# A helical minibinder against a CheW-like domain

The surface covered by this binder combines a helix, neighboring loops and several strands of a CheW-like domain-containing protein from Gammaproteobacteria. It is rich in leucine and proline, with arginines among the nonpolar side chains. The binder is a miniprotein of 77 residues with three helices.

Target sequence: MNAASGPTGIDLVFFAAGGRIFAVESAKVRSLGEVGNVIAPVMADLLGLPARADPAPREWLLRLVHAHGTLAVRVNEPVVQDRLPVSALHPLPPLLEARLTLPGVRALVRWRESAGDAMLVVVLDPACFADGLGSA

Starting binder: QEEEEEEIKLLKKEFLELLRLIESPEDVELAQRLLQNFPKFHSGGDGDSDEKFSKLFKFFFKYFEKLQEILKRRKKQ

Modelled complex:
Amino acid sequence: MNAASGPTGIDLVFFAAGGRIFAVESAKVRSLGEVGNVIAPVMADLLGLPARADPAPREWLLRLVHAHGTLAVRVNEPVVQDRLPVSALHPLPPLLEARLTLPGVRALVRWRESAGDAMLVVVLDPACFADGLGSA
Amino acid sequence: QEEEEEEIKLLKKEFLELLRLIESPEDVELAQRLLQNFPKFHSGGDGDSDEKFSKLFKFFFKYFEKLQEILKRRKKQ
């Protein structure tokens, strides 16, 4: 009952990392802010995503609920909060979920940011991130 | 051996479930990325080859490549 799947839907925060859009449940986000002088890992690196050759989009600091406190990570624009119906959520099938090495993949969601085409987005669970993802 | 065959059948079923979610070339790229994150995708284990799993993953990679080609043609139309 502490899930983002409330009475009518799920609240998600969408962001970019490594040129792709990802999401986390809004309930797992403690804050979003400027990177400033904060030393924090880059989300794309934590997910093992390849480096992009293009100039990186603007970064934001995302502070996530983690088993050992708050995990701060750097993500890229766009950063958008949206509420989606539960029917847009597709849990990862069990054998695929158990065998993936990509940390924290929990589900896929079909998302339409505005009048554009819908896209399939990975929903990450920060509680599943390993110690190497900044358990400091 | 019979347990390994059952797991491969279940994995095929789960890959087909993933396929049903694909609607665009970008979705295919996501699916291929997920497949690349399976640890048993290569050969060269401790003398016990994952040949059956490797064939399964190669099959779905080729299938995704063809599907992406089809979806890209539709997008151009």

Every structure and outcome described here is computed, and none comes from a binding measurement. Each step makes one or more substitutions in the template, the best binder so far, and is compared with it.

At the start, binder helix 1 lies against target Pro93 through Leu96. Binder helix 2 runs from target Arg110 and Leu120 to the target loop containing Leu100, Thr101 and Leu102.

## The contact faces of helices 1 and 2

Step 1 combines L11F, D27E and L30K, and ranks far lower than the starting binder. In the template, binder Leu11 touches target Leu95, and binder Leu30 rests on target Leu120 and Val122. Binder Asp27 forms a salt bridge with target Arg110 and a hydrogen bond to the backbone of target Leu120. The variant cannot be placed reliably. A charged lysine on a nonpolar patch is a plausible cause, although the bulkier phenylalanine or longer glutamate could also interfere.

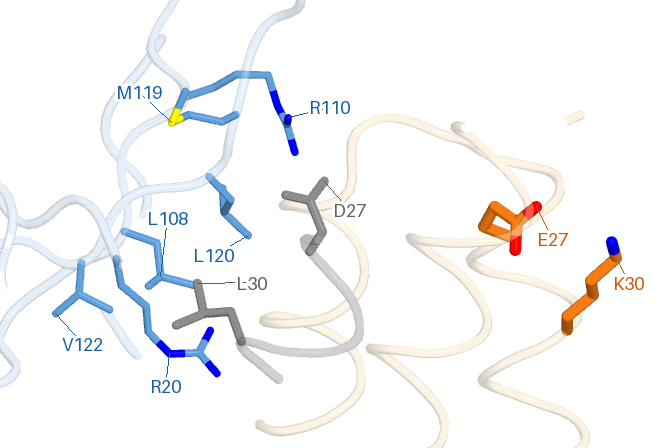
L30K and D27E, laid onto the earlier pose near target Arg110, Leu120 and Val122, with old side chains gray, new ones orange and target residues blue. The close-ups each come from a single predicted structure, whose polar contacts are dashed; only those that persist from model to model count as bonds in the text.

Step 2 makes E14T and N37Y, a pair disfavored by the calculation. Binder Glu14 lies against target Pro93 through Leu96 and hydrogen-bonds to the backbone of Leu95 and Leu96. Binder Asn37 bonds through its own backbone to target Thr101 and touches Leu102. The new binding geometry is uncertain; threonine may be too short to reach, or tyrosine too large for the loop.

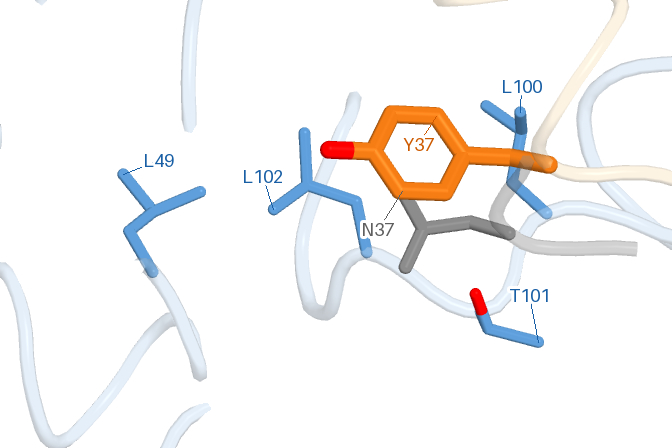
N37Y beside target Leu49, Leu100, Thr101 and Leu102.

In step 3, E7L, E14L and D27S are predicted to destabilize the complex greatly. Three carboxylates disappear: those of binder Glu14 and Asp27, and that of binder Glu7, which pairs with target Arg99. No dependable pose emerges. Leucine might seem suited to a leucine-rich surface, but its side chain cannot replace the hydrogen bonds of Glu14.

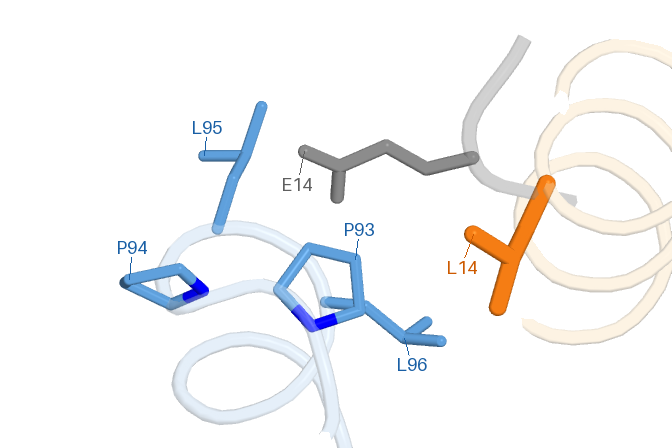
E14L next to target Pro93, Pro94, Leu95 and Leu96.

Step 4, with L11M, E23D and L30I, underperforms by a wide margin in silico. The template's Glu23 forms a salt bridge with target Arg110, while the two leucines supply nonpolar contacts. The variant's placement is again unresolved. Each substitution preserves chemical class, which suggests that shape matters: methionine is unbranched, aspartate is shorter, and isoleucine branches closer to the backbone.

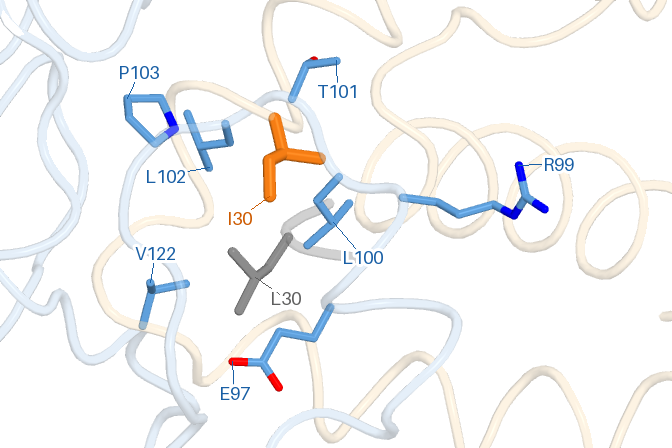
L30I, laid onto the earlier pose, with target residues including Leu100, Leu102 and Val122.

## Around the target's arginines

Step 5 introduces E29S and N37S, and the design ranks higher. Binder Ser29 replaces a salt bridge to target Arg20 with a hydrogen bond. Binder Ser37 keeps the backbone bonds to target Thr101 but gives up the contact with Leu102, and binder Phe38 loses target Leu100. These contacts do not readily explain the gain, though small side chains may be easier to accommodate here. Both serines enter the template.

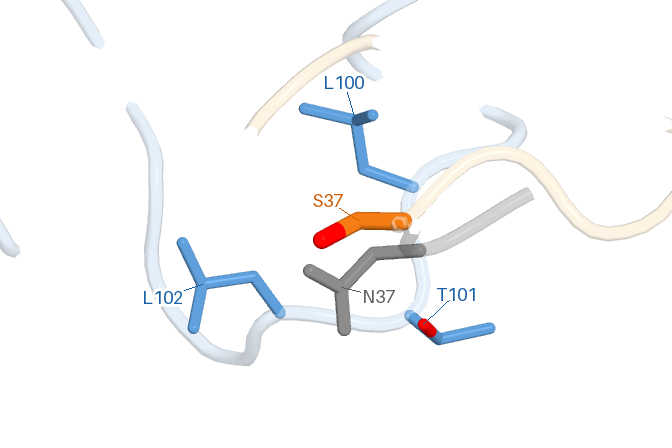
N37S against target Leu100, Thr101 and Leu102.

Step 6 pairs E7V with K75E and ranks lower. Binder Val7 only grazes target Leu95 and cannot keep the salt bridge to Arg99. On binder helix 3, Lys75 pairs with target Asp117, whereas Glu75 has no lasting partner. Binder Phe38 regains target Leu100, but this apparently does not offset the changes at the two charged sites.

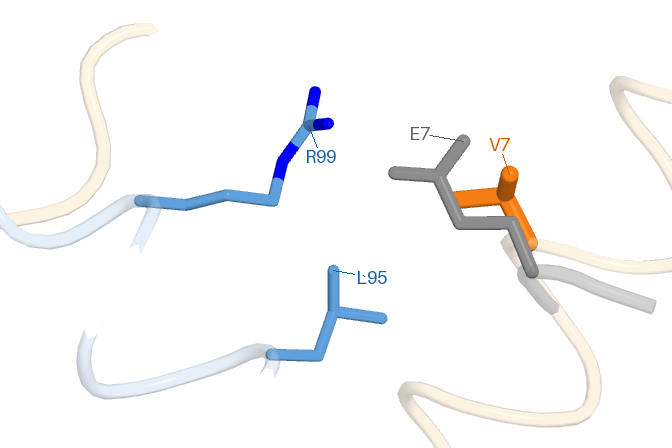
E7V near target Leu95 and Arg99.

In step 7, E23K and R33L are predicted to stabilize the complex. Binder Arg33 holds a positive charge close to target Arg20; leucine removes that charge while still leaning on target Arg20 and Leu49. Binder Lys23 stays against target Arg110 without the former salt bridge, and binder Lys40 no longer sits near target Arg99. Relief of repulsion is a reasonable inference, although the two substitutions are not tested separately. Both are carried forward.

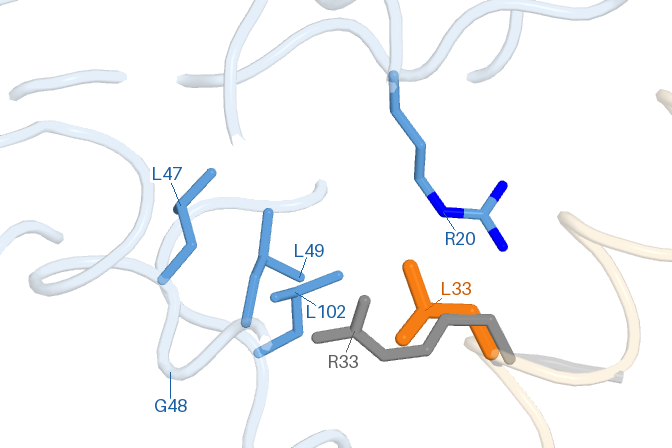
R33L among target residues including Arg20, Leu49 and Leu102.

## The binder's loops and the middle of helix 1

Step 8 tries G45A and K52R, leaving the ranking essentially unchanged. Neither binder position, one in a loop and one in helix 3, makes a persistent target contact before or after. The template stays as it is.

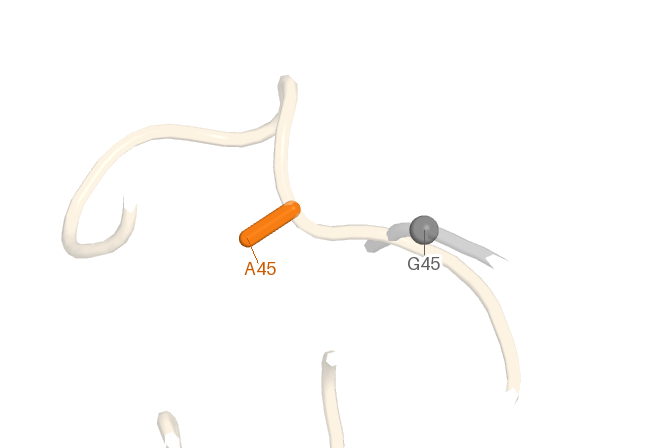
G45A, with no target residue near enough to draw.

Step 9 makes the single substitution L18I, which is favored by the calculation. Binder Leu18 touches target Leu96, and isoleucine keeps that contact while adding target Pro93. The two side chains are isomers, so the gain probably comes from moving the branch to fit this nonpolar patch more closely. Ile18 joins the template.

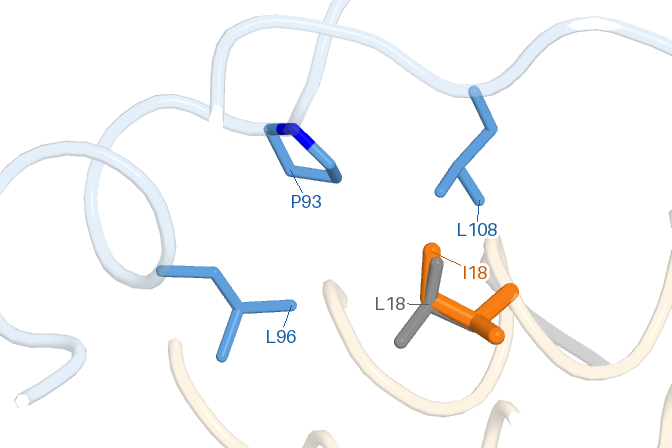
L18I with target Pro93, Leu96 and Leu108.

Step 10 combines E14R and I18V, and ranks far lower. Binder Arg14 still touches target Pro93 and Leu96 but loses the backbone hydrogen bonds. Binder Val18 has no steady hold on the target, and binder Phe38 trades target Leu95 for Leu100. Target Leu95 and Leu96 lie at the start of a helix, where exposed backbone NH groups generally welcome a carboxylate and suit a positive side chain poorly.

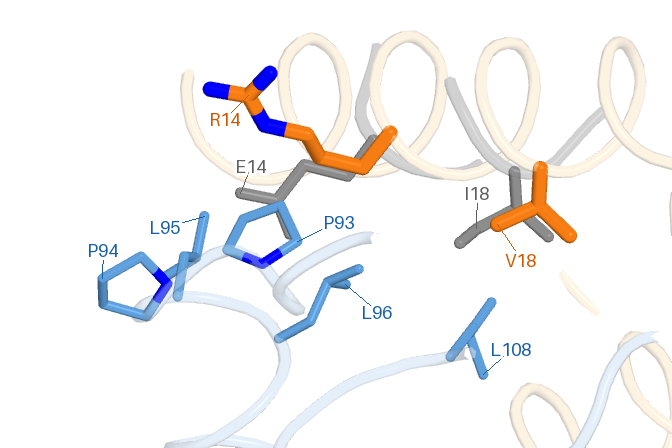
E14R and I18V facing target Pro93 through Leu96 and Leu108.

Step 11, with E14N and I18V, underperforms the template in silico. Binder Asn14 retains the backbone bonds to target Leu95 and Leu96 but loses Pro94, and binder Val18 reaches only target Pro93. Steps 10 and 11 differ only at position 14, so the smaller penalty here suggests that a hydrogen-bond acceptor suits the site better than arginine. The remaining deficit could come from either asparagine or valine.

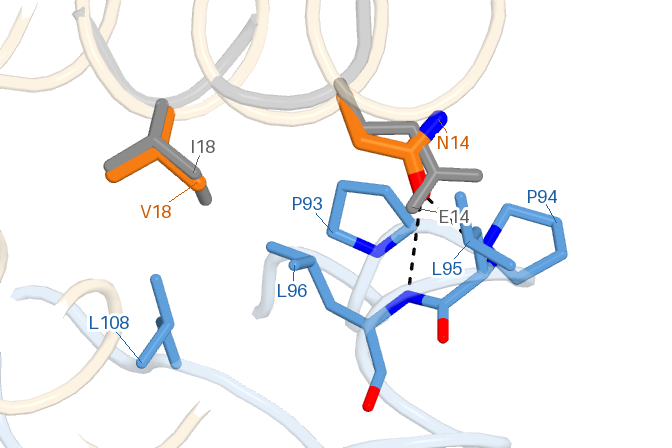
E14N and I18V facing target Pro93 through Leu96 and Leu108.

In step 12, S24I is strongly disfavored by the calculation. Binder Ser24, in the loop between helices 1 and 2, merely brushes target Ala118, yet the variant has no trustworthy pose. So faint a contact does not explain the result. Serine may help the loop turn into helix 2, or a bulky side chain may have no room.

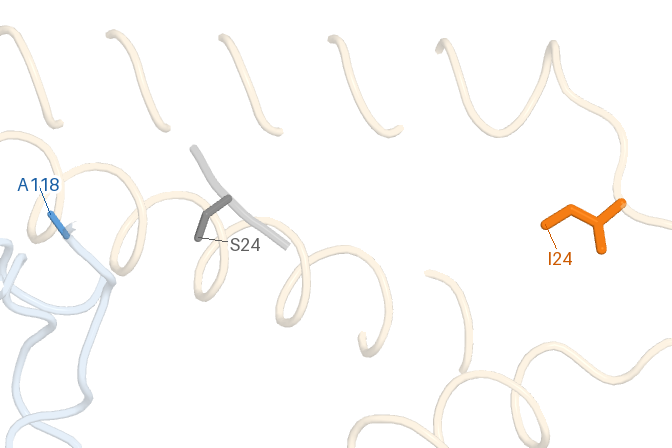
S24I, laid onto the earlier pose beside target Ala118.

## The target helix, its adjoining loop and the binder's outer surface

Step 13 brings together E7T, F38V and P39Q, and outperforms the template in silico. Binder Thr7 gives up the salt bridge to target Arg99, and binder Gln39 lacks the proline's contact with that arginine. Binder Val38 leaves target Leu95 and Leu96, keeps Arg99 and reaches Leu100. Binder Leu34 and Ser37 also gain target Leu100, and Ser37 exchanges a backbone-to-backbone bond with target Thr101 for one made by its side chain. Helix 2 may settle more closely against the loop, but no single substitution can take the credit. All three are retained.

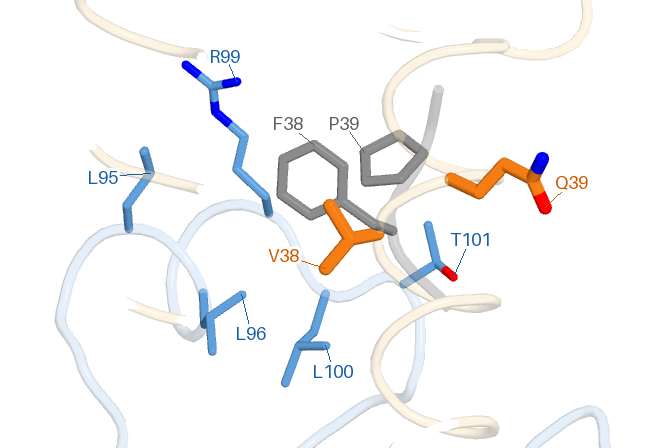
F38V and P39Q near target Leu95, Leu96, Arg99, Leu100 and Thr101.

Step 14 makes E2K, which ranks about level with the template. Neither side chain engages the target from this end of binder helix 1, consistent with an indifferent charge reversal. Glu2 remains.

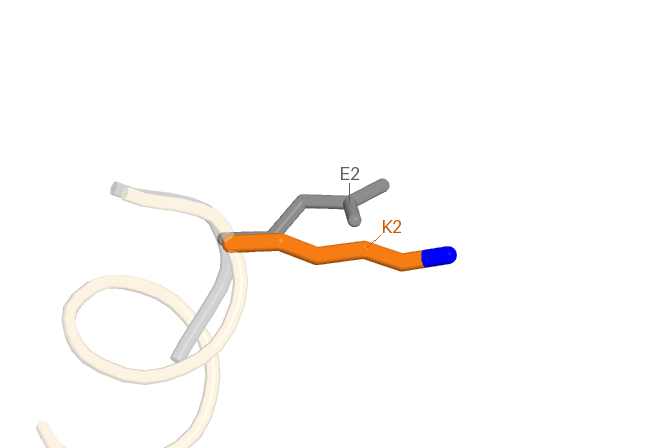
E2K, with no target residue close enough to appear.

In step 15, F41Q and F53I are predicted to destabilize the complex. Binder position 41 touches target Arg99 with either side chain, and binder position 53 stays clear of the target. Binder Ser37 recovers its backbone-to-backbone bond with target Thr101 but loses Leu100, while binder Lys40 loses target Thr101. An aromatic ring may support the arginine better than glutamine does, or Phe53 may help hold the binder's fold.

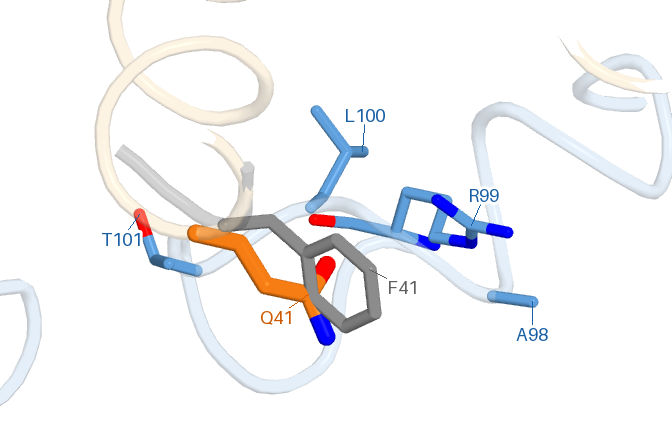
F41Q alongside target Ala98, Arg99, Leu100 and Thr101.

Step 16 introduces S54Y and R74L, and the design ranks much lower. Neither helix 3 position holds a target contact before or after. Nevertheless, the binder shifts, separating its Glu17, Ser37 and Val38 from target Pro93, Leu100 and Arg99, respectively. The effect appears indirect, perhaps passing through the packing between the binder's helices.

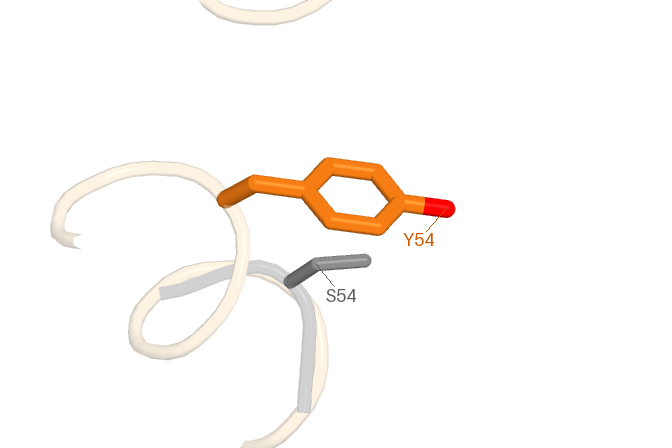
S54Y, with the old binder laid onto the new pose and no target residue within drawing range.

Step 17, with E17A and F41Y, performs much like the template in silico. Binder Ala17 loses the contact with target Pro93, binder Tyr41 stays on target Arg99, and binder Leu30 gains target Val121. The result fits the idea that either aromatic ring serves at position 41, although opposing effects could cancel. Neither substitution is kept.

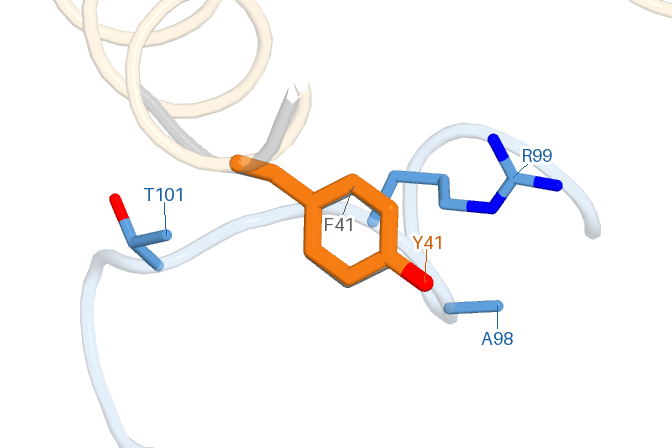
F41Y next to target Ala98, Arg99 and Thr101.

Step 18 makes E14T alone, and the calculation disfavors it. Binder Thr14 still touches target Pro93, Leu95 and Leu96, but loses Pro94 and the backbone hydrogen bonds. Binder Phe15, Ser37 and Lys40 also lose contacts with target Leu96, Leu100 and Thr101, respectively. This isolates one substitution from step 2 and supports the inference that threonine lacks the reach to cap the target helix.

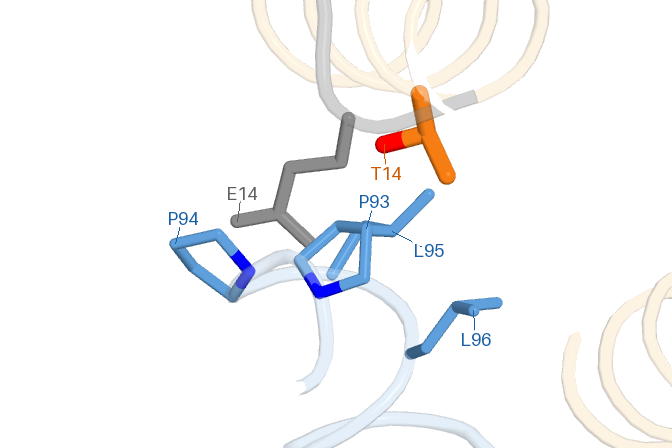
E14T against target Pro93, Pro94, Leu95 and Leu96.

In step 19, F61Y makes no appreciable difference to the ranking. Neither ring keeps contact with the target from binder helix 3, and the added hydroxyl appears to be tolerated. The template keeps Phe61.

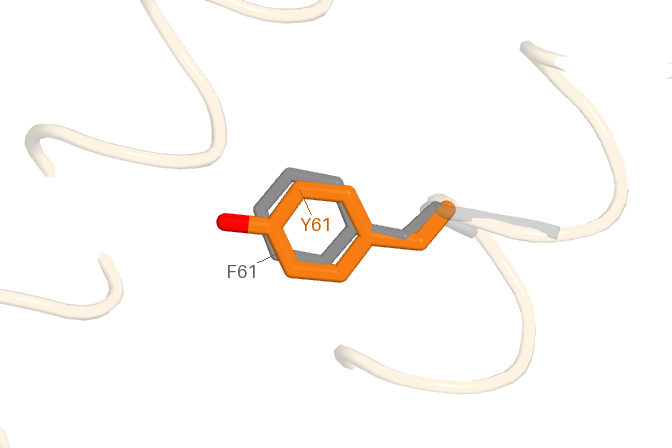
F61Y, with no target residue close enough to show.

## The whole interface

The best design is the template from step 13, carrying E7T, L18I, E23K, E29S, R33L, N37S, F38V and P39Q. It ranks far higher than the starting binder, and its interface is predicted with confidence.

Final binder: QEEEEETIKLLKKEFLEILRLIKSPEDVSLAQLLLQSVQKFHSGGDGDSDEKFSKLFKFFFKYFEKLQEILKRRKKQ

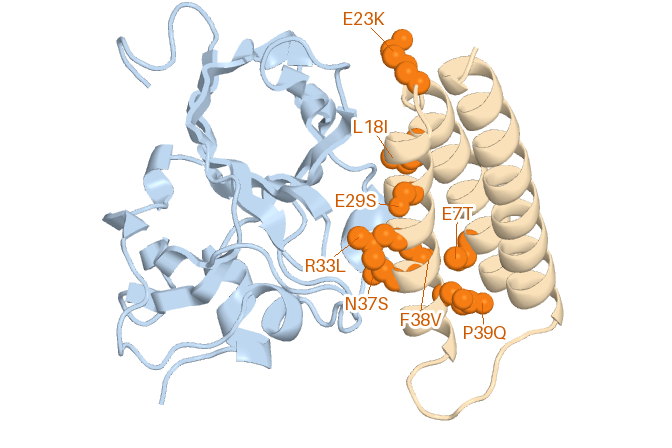
The final complex, with the target pale blue, the binder pale orange and side chains that differ from the start shown as orange spheres.

On binder helix 1, the predictions favor glutamate at position 14, hydrogen-bonded to the backbone of target Leu95 and Leu96. Around it, binder Leu10, Leu11, Phe15 and Ile18 cover the nonpolar surface, with isoleucine preferred to leucine at position 18.

Over the target strands, the favored design retains binder Leu21 and Leu30 against target Leu120, and binder Asp27 paired with target Arg110. Near target Arg20, it has a small polar Ser29 and a nonpolar Leu33. Along target Arg99 through Leu102, it uses binder Leu34, compact Ser37 and Val38, and an aromatic ring at position 41. Most of these preferences rest on combined substitutions or on modelled contacts alone.

The predictions argue against shortening binder Glu14 or reversing its charge, and against placing isoleucine at position 24. Less directly, they discourage valine at position 18, changes to Leu11, Asp27 or Leu30, and positive charge beside target Arg20. Positions without target contacts also need care, as S54Y with R74L shows. Overall, the calculation accepts the loss of several salt bridges and favors a binder with close nonpolar fit and hydrogen bonds to the target's exposed backbone.